# Nanobody mutations against an HTH domain-containing protein from Halovenus

The target was an HTH domain-containing protein from Halovenus: MSEHGRETTYGLEDVTAVFEAREDYAEPLTATEVADELGCSRRTALNKLHDLESETDLTSKTVGARSRVWWIPVHV

The starting nanobody, numbered sequentially along its chain, was: QVQLVESGGGSVQAGGSLRLSCAASGSISSFKVLAWFRQAPGKGREGVAVILGRAYYADAVKGRFTISQDNAKNTLYLQMNSLKPEDTAMYYCAANPSLKDLVNYSNDDNVEYWGQGTQVTVSS

Here is the predicted structure of the unmutated complex.
């Protein structure tokens, strides 16, 4: 029974939709790119990406000296 | 509920080709994941190919197998070229409506809908 609570718009399905827009679930994305697709601040996207990384197999790594990217690994 | 029915299996000699089809009773465009799995005698069911935005393949079949879908015909395909005896297995069509526990299709733990299977036998 739903109340006036916020709809949780940044769960796994919202993240997969961001990657789907890039036509590859495993395409690495930065927090800025995710923020642009979600329509939120970079800080909000970063917090969600960290939360999902701790709760799911969403994965990240540092690339070059300055960037962190996230992706949804697909194992077959 | 959704029903998946495979066809196109058979016996071929090594080096041959087969094309598997999977007809769905519901719209396949509504599934986030479409896949083929296989089960060789005495083994667990293992992933072969998955469409999830794009196609992904098990290492053992890369470059030889191609997964595709035709949404107008509501059908998932697996084109299998350069077949080897180790490809001998029962092949299953699989579908999930959503990504629940991330996209690990190396085994059958995360699959909601299965077909009944079609046998592929590759002889040397």
């Amino acid at each position: 029974m739903s109340e006036h609570g916020r709809e949780t718009t940044y769960g796994l399905e919202d993240v997969t939709a961001v990657f789907e827009a890039r036509e590859d679930y495993a395409e690495p994305l930065t927090a800025t790119e995710v923020a642009d697709e979600l329509g939120c601040s970079r800080r909000t996207a970063l917090n969600k990406l960290h939360d999902l990384e701790s709760e799911t197999d969403l994965t990240s790594k540092t690339v070059g000296a300055r960037s962190r990217v996230w992706w949804i690994p697909v194992h077959v | 509920q959704v029903q998946l029915v495979e066809s196109g299996g058979g016996s071929v000699q090594a080096g041959g080709s087969l094309r598997l089809s999977c007809a769905a009773s519901g719209s396949i465009s509504s599934f986030k994941v479409l896949a083929w799995f296989r089960q060789a005698p005495g083994k667990g069911r293992e992933g072969v190919a998955v469409i999830l935005g794009r196609a992904y393949y098990a290492d053992a079949v890369k470059g030889r197998f191609t997964i595709s879908q035709d949404n107008a015909k509501n059908t998932l395909y697996l084109q299998m070229n350069s077949l080897k005896p180790e490809d001998t297995a029962m092949y299953y069509c699989a579908a999930n409506p959503s990504l629940k526990d991330l996209v690990n299709y190396s085994n059958d733990d995360n699959v909601e809908y299965w077909g009944q299977g079609t046998q592929v036998t590759v002889s040397s």

None of these binders was made or assayed, so every structure and binding effect described here is a prediction.

## The binder's CDR2 and CDR3 loops

The first mutant carried glutamine in place of Leu102, in CDR3, and the model rated it about as likely to bind as the starting design. Leucine had rested against target Thr56, Asp57 and Ile72, whereas the polar glutamine found no lasting partner. The binder's neighboring Val103 moved onto Ile72, which may have offset the loss. The starting design remained the current lead.

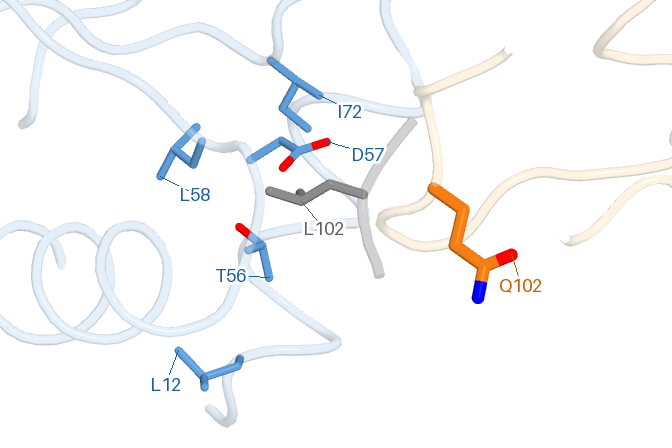
Glutamine in place of Leu102 near target Thr56, Asp57 and Ile72, with the old side chain gray, the new one orange and target residues blue. Throughout, dashed lines are the polar contacts of just the one model drawn; a bond that most other predictions lack is treated as absent in the text.

Isoleucine in place of Arg54, in CDR2, made binding more likely by the model. Arginine had formed a salt bridge with target Asp24, and isoleucine kept only the close contact. Binder Lys32 settled against target Glu20 and Tyr25, and binder Leu52 gained a backbone hydrogen bond with Tyr25, although binder Tyr56 lost its bond to that residue. An exposed salt bridge competes with water, so it may have been worth less than this closer fit. The mutant became the current lead.

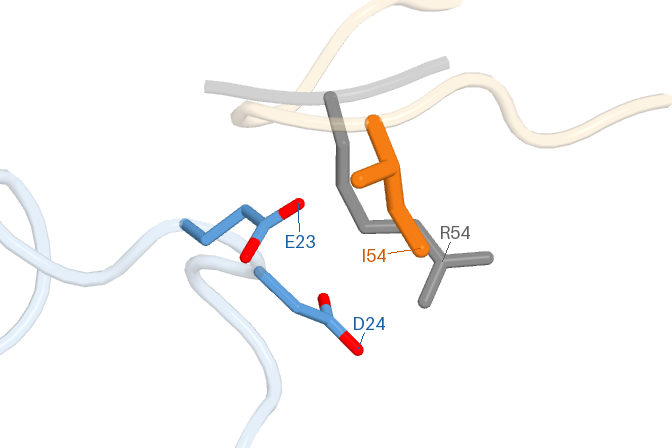
Isoleucine in place of Arg54, beside target Glu23 and Asp24.

Next came isoleucine in place of the binder's Leu52, together with glutamine in place of Leu102. The model judged this pair less likely to bind than the current lead, and it was dropped. Ile52 still touched target Tyr25 but lost the backbone bond to it and the contact with Val74. Gln102 gave up leucine's contacts with target Leu52, Thr56, Leu58 and Ile72. Glutamine had been tolerated earlier, which cast suspicion on the isoleucine, though this mutant could not separate the two.

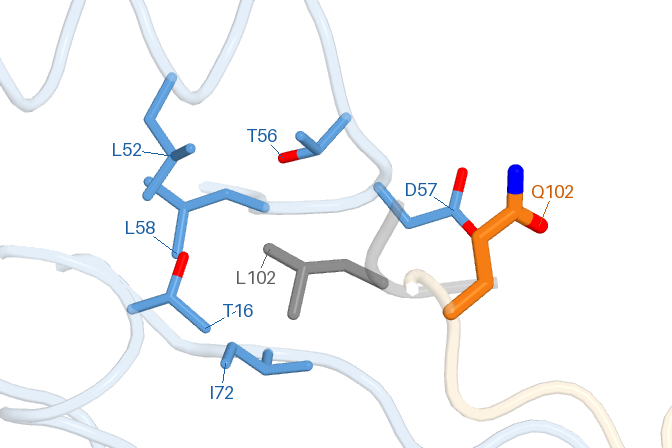
Glutamine in place of Leu102, with target residues including Leu52, Thr56, Leu58 and Ile72.

With leucine in place of Asp101 and phenylalanine in place of Val103, both in CDR3, the modelled likelihood of binding rose. Both old residues had only grazed the target, and Asp101 had put a negative charge near target Asp57. Leu101 now lay against target Leu12, Thr56 and Ile72 and made a backbone hydrogen bond with Asp57. Phe103 also reached Ile72, while Leu102 shifted away to Asp57. Covering this largely nonpolar patch plausibly helped, but neither mutation could be credited alone. Both entered the current lead.

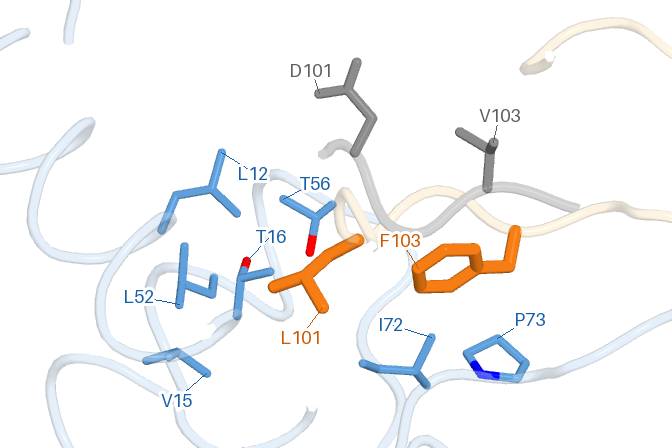
Leucine in place of Asp101 and phenylalanine in place of Val103, with target residues including Leu12, Thr56 and Ile72.

Threonine in place of Ser106, further along CDR3, left the predicted chance of binding essentially unchanged. Serine had made a backbone hydrogen bond with target His75 and touched Val76. Threonine held neither contact, and binder Tyr105 also lost its bond to His75. These links to the target's C-terminal tail apparently contributed little. The current lead kept its serine.

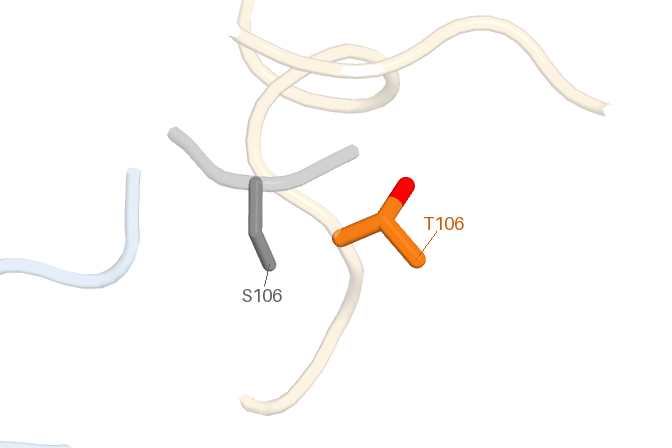
Threonine in place of Ser106, with the old binder laid onto the new pose and no target residue near enough to draw.

A mutant with asparagine in place of the binder's Leu52 was far less likely to bind, by the model, and was discarded. Leucine had contacted target Tyr25 and Val74 while its backbone bonded with Tyr25. With asparagine, the model could not place the nanobody reliably. Asparagine is similar in size but polar, and it probably suited these aromatic and aliphatic neighbors poorly.

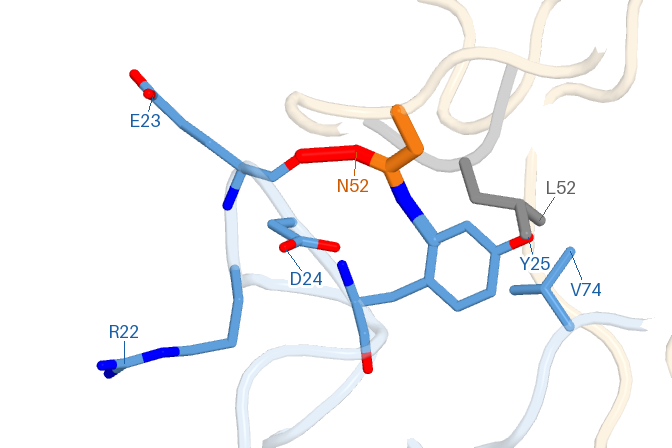
Asparagine in place of binder Leu52, with target residues including Asp24, Tyr25 and Val74.

Proline in place of Leu102 gave a design that the model found more likely to bind. By this stage leucine leaned only on target Asp57, and proline just brushed it. Binder Phe103 gained contact with target Val74, while Ser106 let go of His75 and Val76. Proline restricts the backbone and may have steadied CDR3 in a useful shape. Together with the tolerated glutamine, this suggested that position 102 did not need a large nonpolar side chain. Proline joined the current lead.

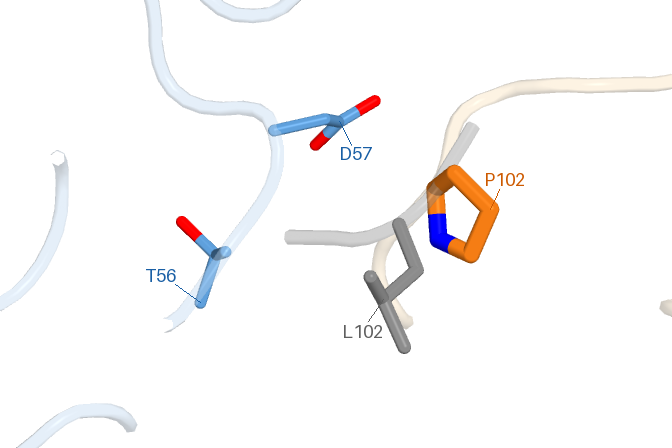
Proline in place of Leu102, next to target Thr56 and Asp57.

## CDR2 along the target's Glu23–Ala26 loop and C-terminal tail

Phenylalanine in place of the binder's Tyr56 made binding far less likely in the model. Tyrosine had hydrogen-bonded to target Asp24 and rested on Val74. Phenylalanine, which lacks only the hydroxyl, kept Val74 and added Ala26 but lost the bond. The backbone bond from binder Leu52 to target Tyr25 also disappeared. The hydroxyl therefore seemed to anchor CDR2, and tyrosine was retained.

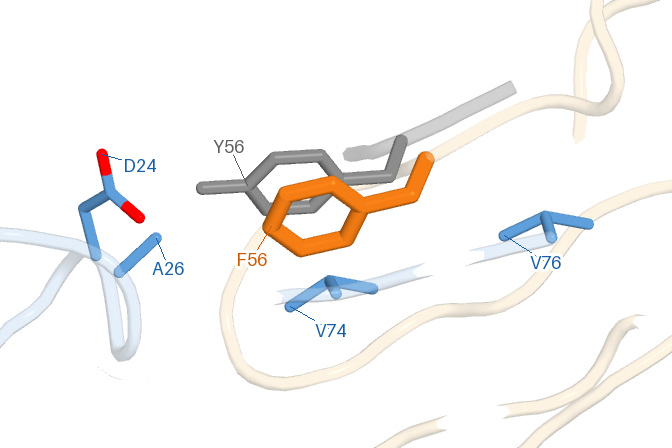
Phenylalanine in place of Tyr56, among target Asp24, Ala26, Val74 and Val76.

The model also considered tyrosine in place of Ala58, in CDR2, much less likely to bind. Both residues touched target Val76, and no other contact changed, so the contacts did not explain the drop. The large ring may have been hard to accommodate against the target's tail. Alanine stayed.

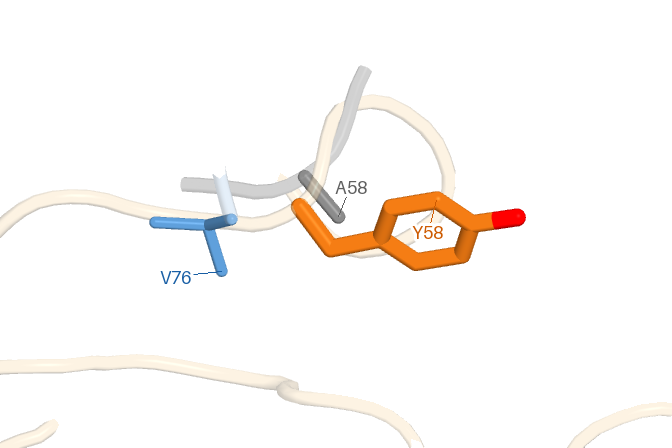
Tyrosine in place of Ala58, beside target Val76.

Serine in place of Gly53 lowered the modelled likelihood of binding sharply. Glycine had only skimmed target Glu23 and Tyr25, whereas serine pressed against both and hydrogen-bonded to the Glu23 backbone. However, binder Leu52 lost its backbone bond with Tyr25, and Lys32 lost its close fit against target Glu20. Glycine's small size or backbone freedom may have let the two loops meet properly. The mutation was not kept.

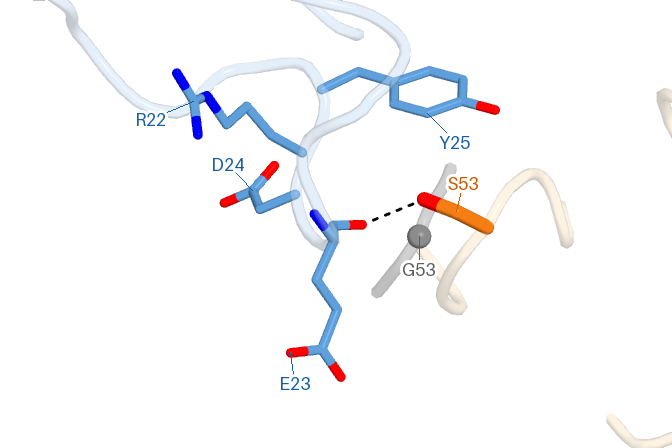
Serine in place of Gly53, alongside target Arg22, Glu23, Asp24 and Tyr25.

The next mutant combined glutamine in place of Tyr56 with histidine in place of Ser106. By the model it was far less likely to bind, and it was set aside. Tyrosine had linked target Asp24 and Val74, while serine had only lightly touched His75 and Val76. The mutant had no dependable binding pose. The phenylalanine result made the loss of tyrosine the likelier cause, but a role for histidine could not be excluded.

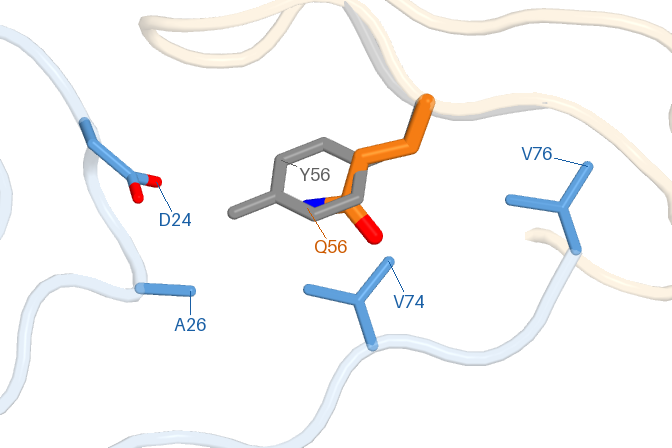
Glutamine in place of Tyr56, laid onto the earlier design's pose, with target Asp24, Ala26, Val74 and Val76.

With threonine in place of Val50, in CDR2, binding again became much less likely according to the model. Valine had made only a glancing contact with target Val76, yet the mutant could not be positioned with any certainty. So light a contact hardly accounted for the result. Threonine swaps a methyl group for a hydroxyl, which may have disturbed the nonpolar support beneath the binding loops. The current lead kept valine.

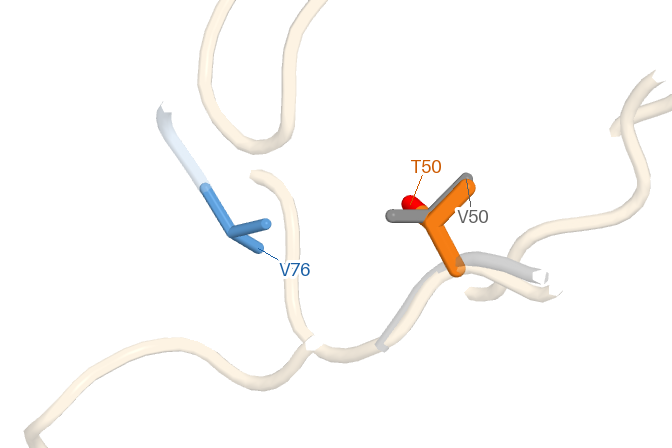
Threonine in place of Val50, laid onto the earlier design's pose, near target Val76.

## The three CDRs around the target's first helix and adjoining loop

Tyrosine in place of Lys32, in CDR1, was predicted to be far less likely to bind. Lysine had lain against target Glu20 and formed a salt bridge with it. Tyrosine lost both interactions and merely grazed target Tyr25, while the backbone bond between binder Leu52 and Tyr25 vanished. A rigid, neutral ring was probably a poor substitute for a flexible, positive chain beside this glutamate, and lysine was retained.

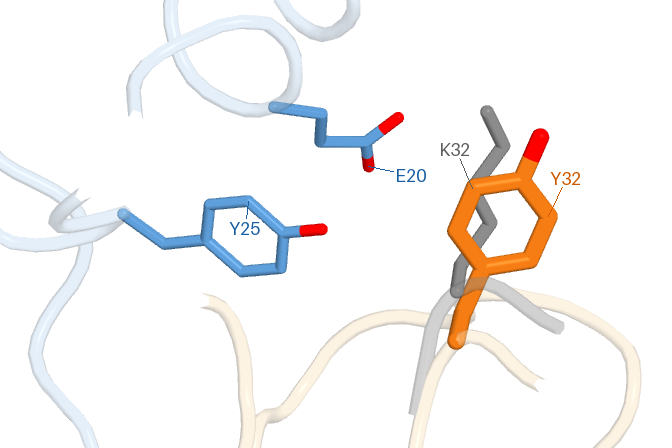
Tyrosine in place of Lys32, with target Glu20 and Tyr25.

Isoleucine in place of the binder's Leu52, this time alone, left the nanobody much less likely to bind by the model. It still touched target Tyr25 and Val74, but the backbone bond with Tyr25 was gone, as was the close contact of binder Lys32 with target Glu20. Isoleucine branches nearer the backbone, which may have hindered that bond. With the asparagine result, this suggested a need for leucine's shape as well as its nonpolar character. The current lead was unchanged.

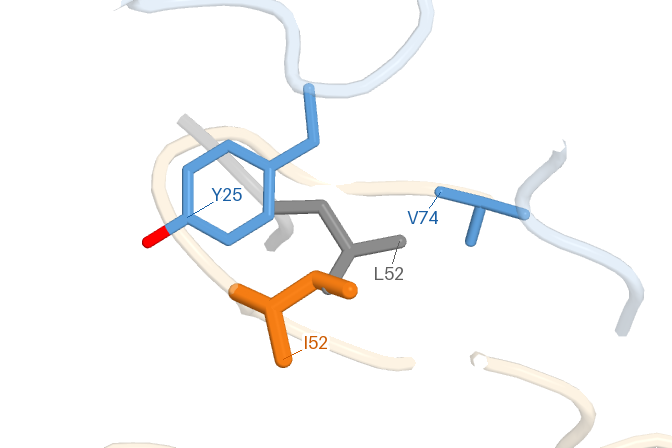
Isoleucine in place of binder Leu52, with target Tyr25 and Val74.

For arginine in place of Lys32, the model reported a far lower likelihood of binding. Although still positive, arginine hydrogen-bonded to target Tyr25 instead of pairing with Glu20, and binder Leu52 again lost its backbone bond. Charge alone was apparently insufficient. Like tyrosine, arginine ends in a broad, flat group, which may not have fitted where slender lysine did. It was not carried forward.

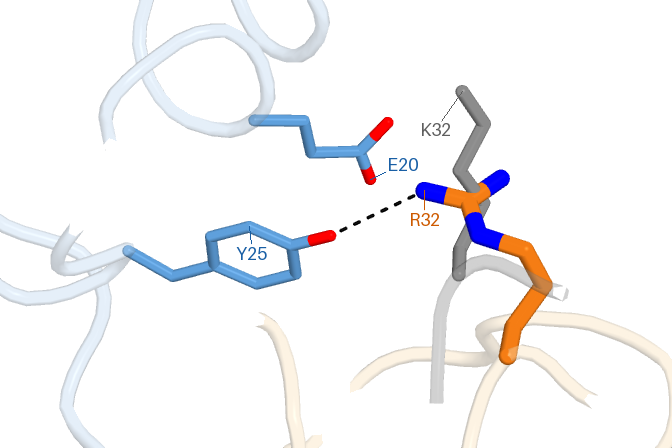
Arginine in place of Lys32, with target Glu20 and Tyr25.

Glycine in place of Leu99, in CDR3, made the design much less likely to bind in the model's estimate. Leucine had nestled against target Glu20 and Tyr25, and glycine held on to neither. Binder Lys32 loosened against Glu20, and binder Leu52 lost its backbone bond with Tyr25. Removing the side chain probably left a gap and made the loop more flexible. Leucine stayed.

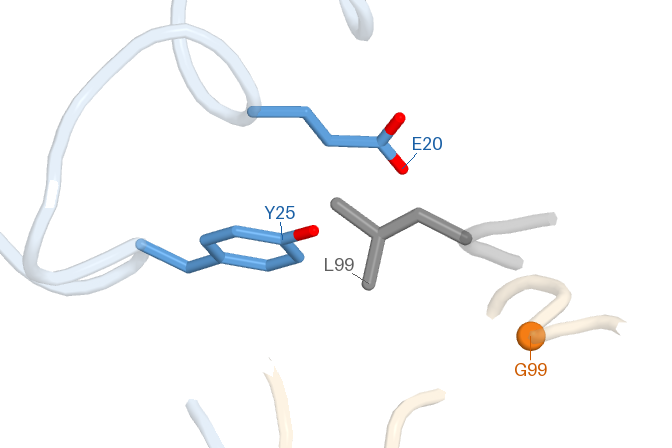
Glycine in place of Leu99, near target Glu20 and Tyr25.

Aspartate in place of Glu112, near the end of CDR3, was more likely to bind by the model. Neither residue made a persistent contact with the target, so the interface offered no explanation. The shorter side chain, with the same charge, may have affected the loop's conformation indirectly. This mutant became the current lead.

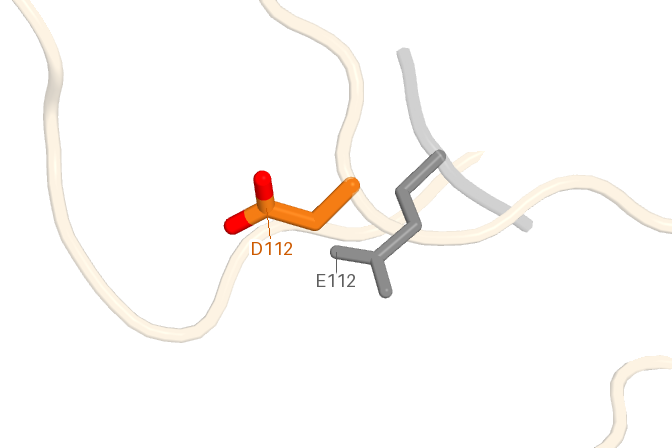
Aspartate in place of Glu112, with no target residue close enough to draw.

Valine in place of Leu101 reduced the predicted likelihood of binding. In the current lead, leucine reached target Thr16, Leu52, Thr56 and Ile72, whereas valine touched only Leu12 and Ile72. Binder Lys32 regained a salt bridge with target Glu20 but lost its hold on Tyr25. Valine was probably too short to fill the patch, which supported a role for Leu101 itself in the earlier double mutant. Leucine was kept.

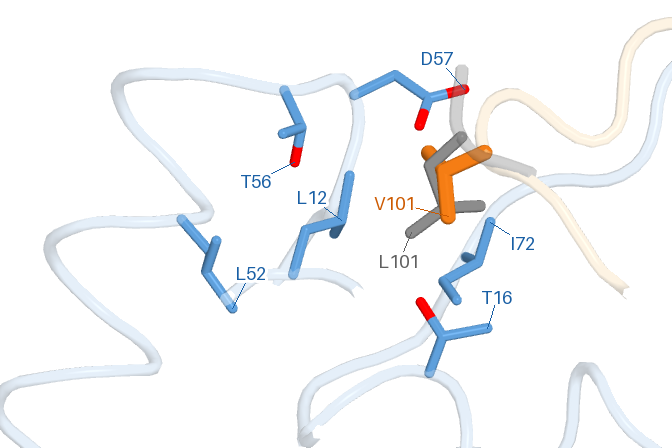
Valine in place of Leu101, with target residues including Leu12, Thr16, Leu52, Thr56 and Ile72.

With asparagine in place of Gly53, the model found binding far less likely. Where glycine had hardly met the target, asparagine hydrogen-bonded to the backbone of target Arg22 and Glu23 and leaned on Tyr25. Meanwhile, binder Lys32 lost its close contacts with Glu20 and Tyr25. As with serine, new bonds at this position seemed to come at the expense of the surrounding fit, and glycine remained.

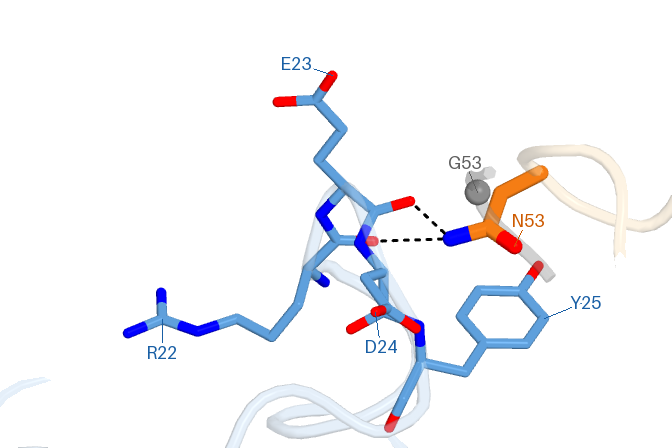
Asparagine in place of Gly53, alongside target Arg22, Glu23, Asp24 and Tyr25.

## The interface as a whole

The best design carried isoleucine in place of Arg54, leucine in place of Asp101, proline in place of Leu102, phenylalanine in place of Val103 and aspartate in place of Glu112. By the model it was far more likely to bind than the starting nanobody, and its interface was predicted with confidence.

Its sequence was: QVQLVESGGGSVQAGGSLRLSCAASGSISSFKVLAWFRQAPGKGREGVAVILGIAYYADAVKGRFTISQDNAKNTLYLQMNSLKPEDTAMYYCAANPSLKLPFNYSNDDNVDYWGQGTQVTVSS

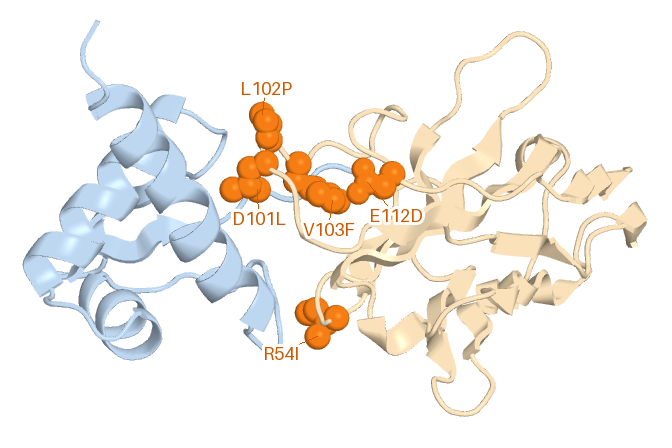
The final complex, with the target pale blue, the binder pale orange and the side chains that differ from the start as orange spheres.

Around target Glu20, Asp24 and Tyr25, the predictions favored a precise fit. This meant slender Lys32 beside Glu20, binder Leu52 against Tyr25 and Val74 with its backbone bond intact, and glycine at position 53. It also meant isoleucine rather than arginine at 54, the hydroxyl of Tyr56 for Asp24, and nonpolar Leu99 against Thr16 and Glu20.

On the patch formed by target Thr16, Leu52, Thr56 and Ile72, the predictions favored a nonpolar residue with the reach of Leu101, followed by Pro102 and with Phe103 against Val74. Near target Val76 they favored nonpolar Val50 and small Ala58, while contacts from Ser106 appeared dispensable. Asp112 was preferred for no evident structural reason.

The changes to avoid, by these predictions, were bulkier residues at binder positions 32 and 58, a side chain at 53, loss of the hydroxyl at 56, polar residues at 50 or 52, isoleucine at 52, and shorter side chains at 99 or 101. An added hydrogen bond was not favored when it displaced the existing fit around target Glu20 and Tyr25.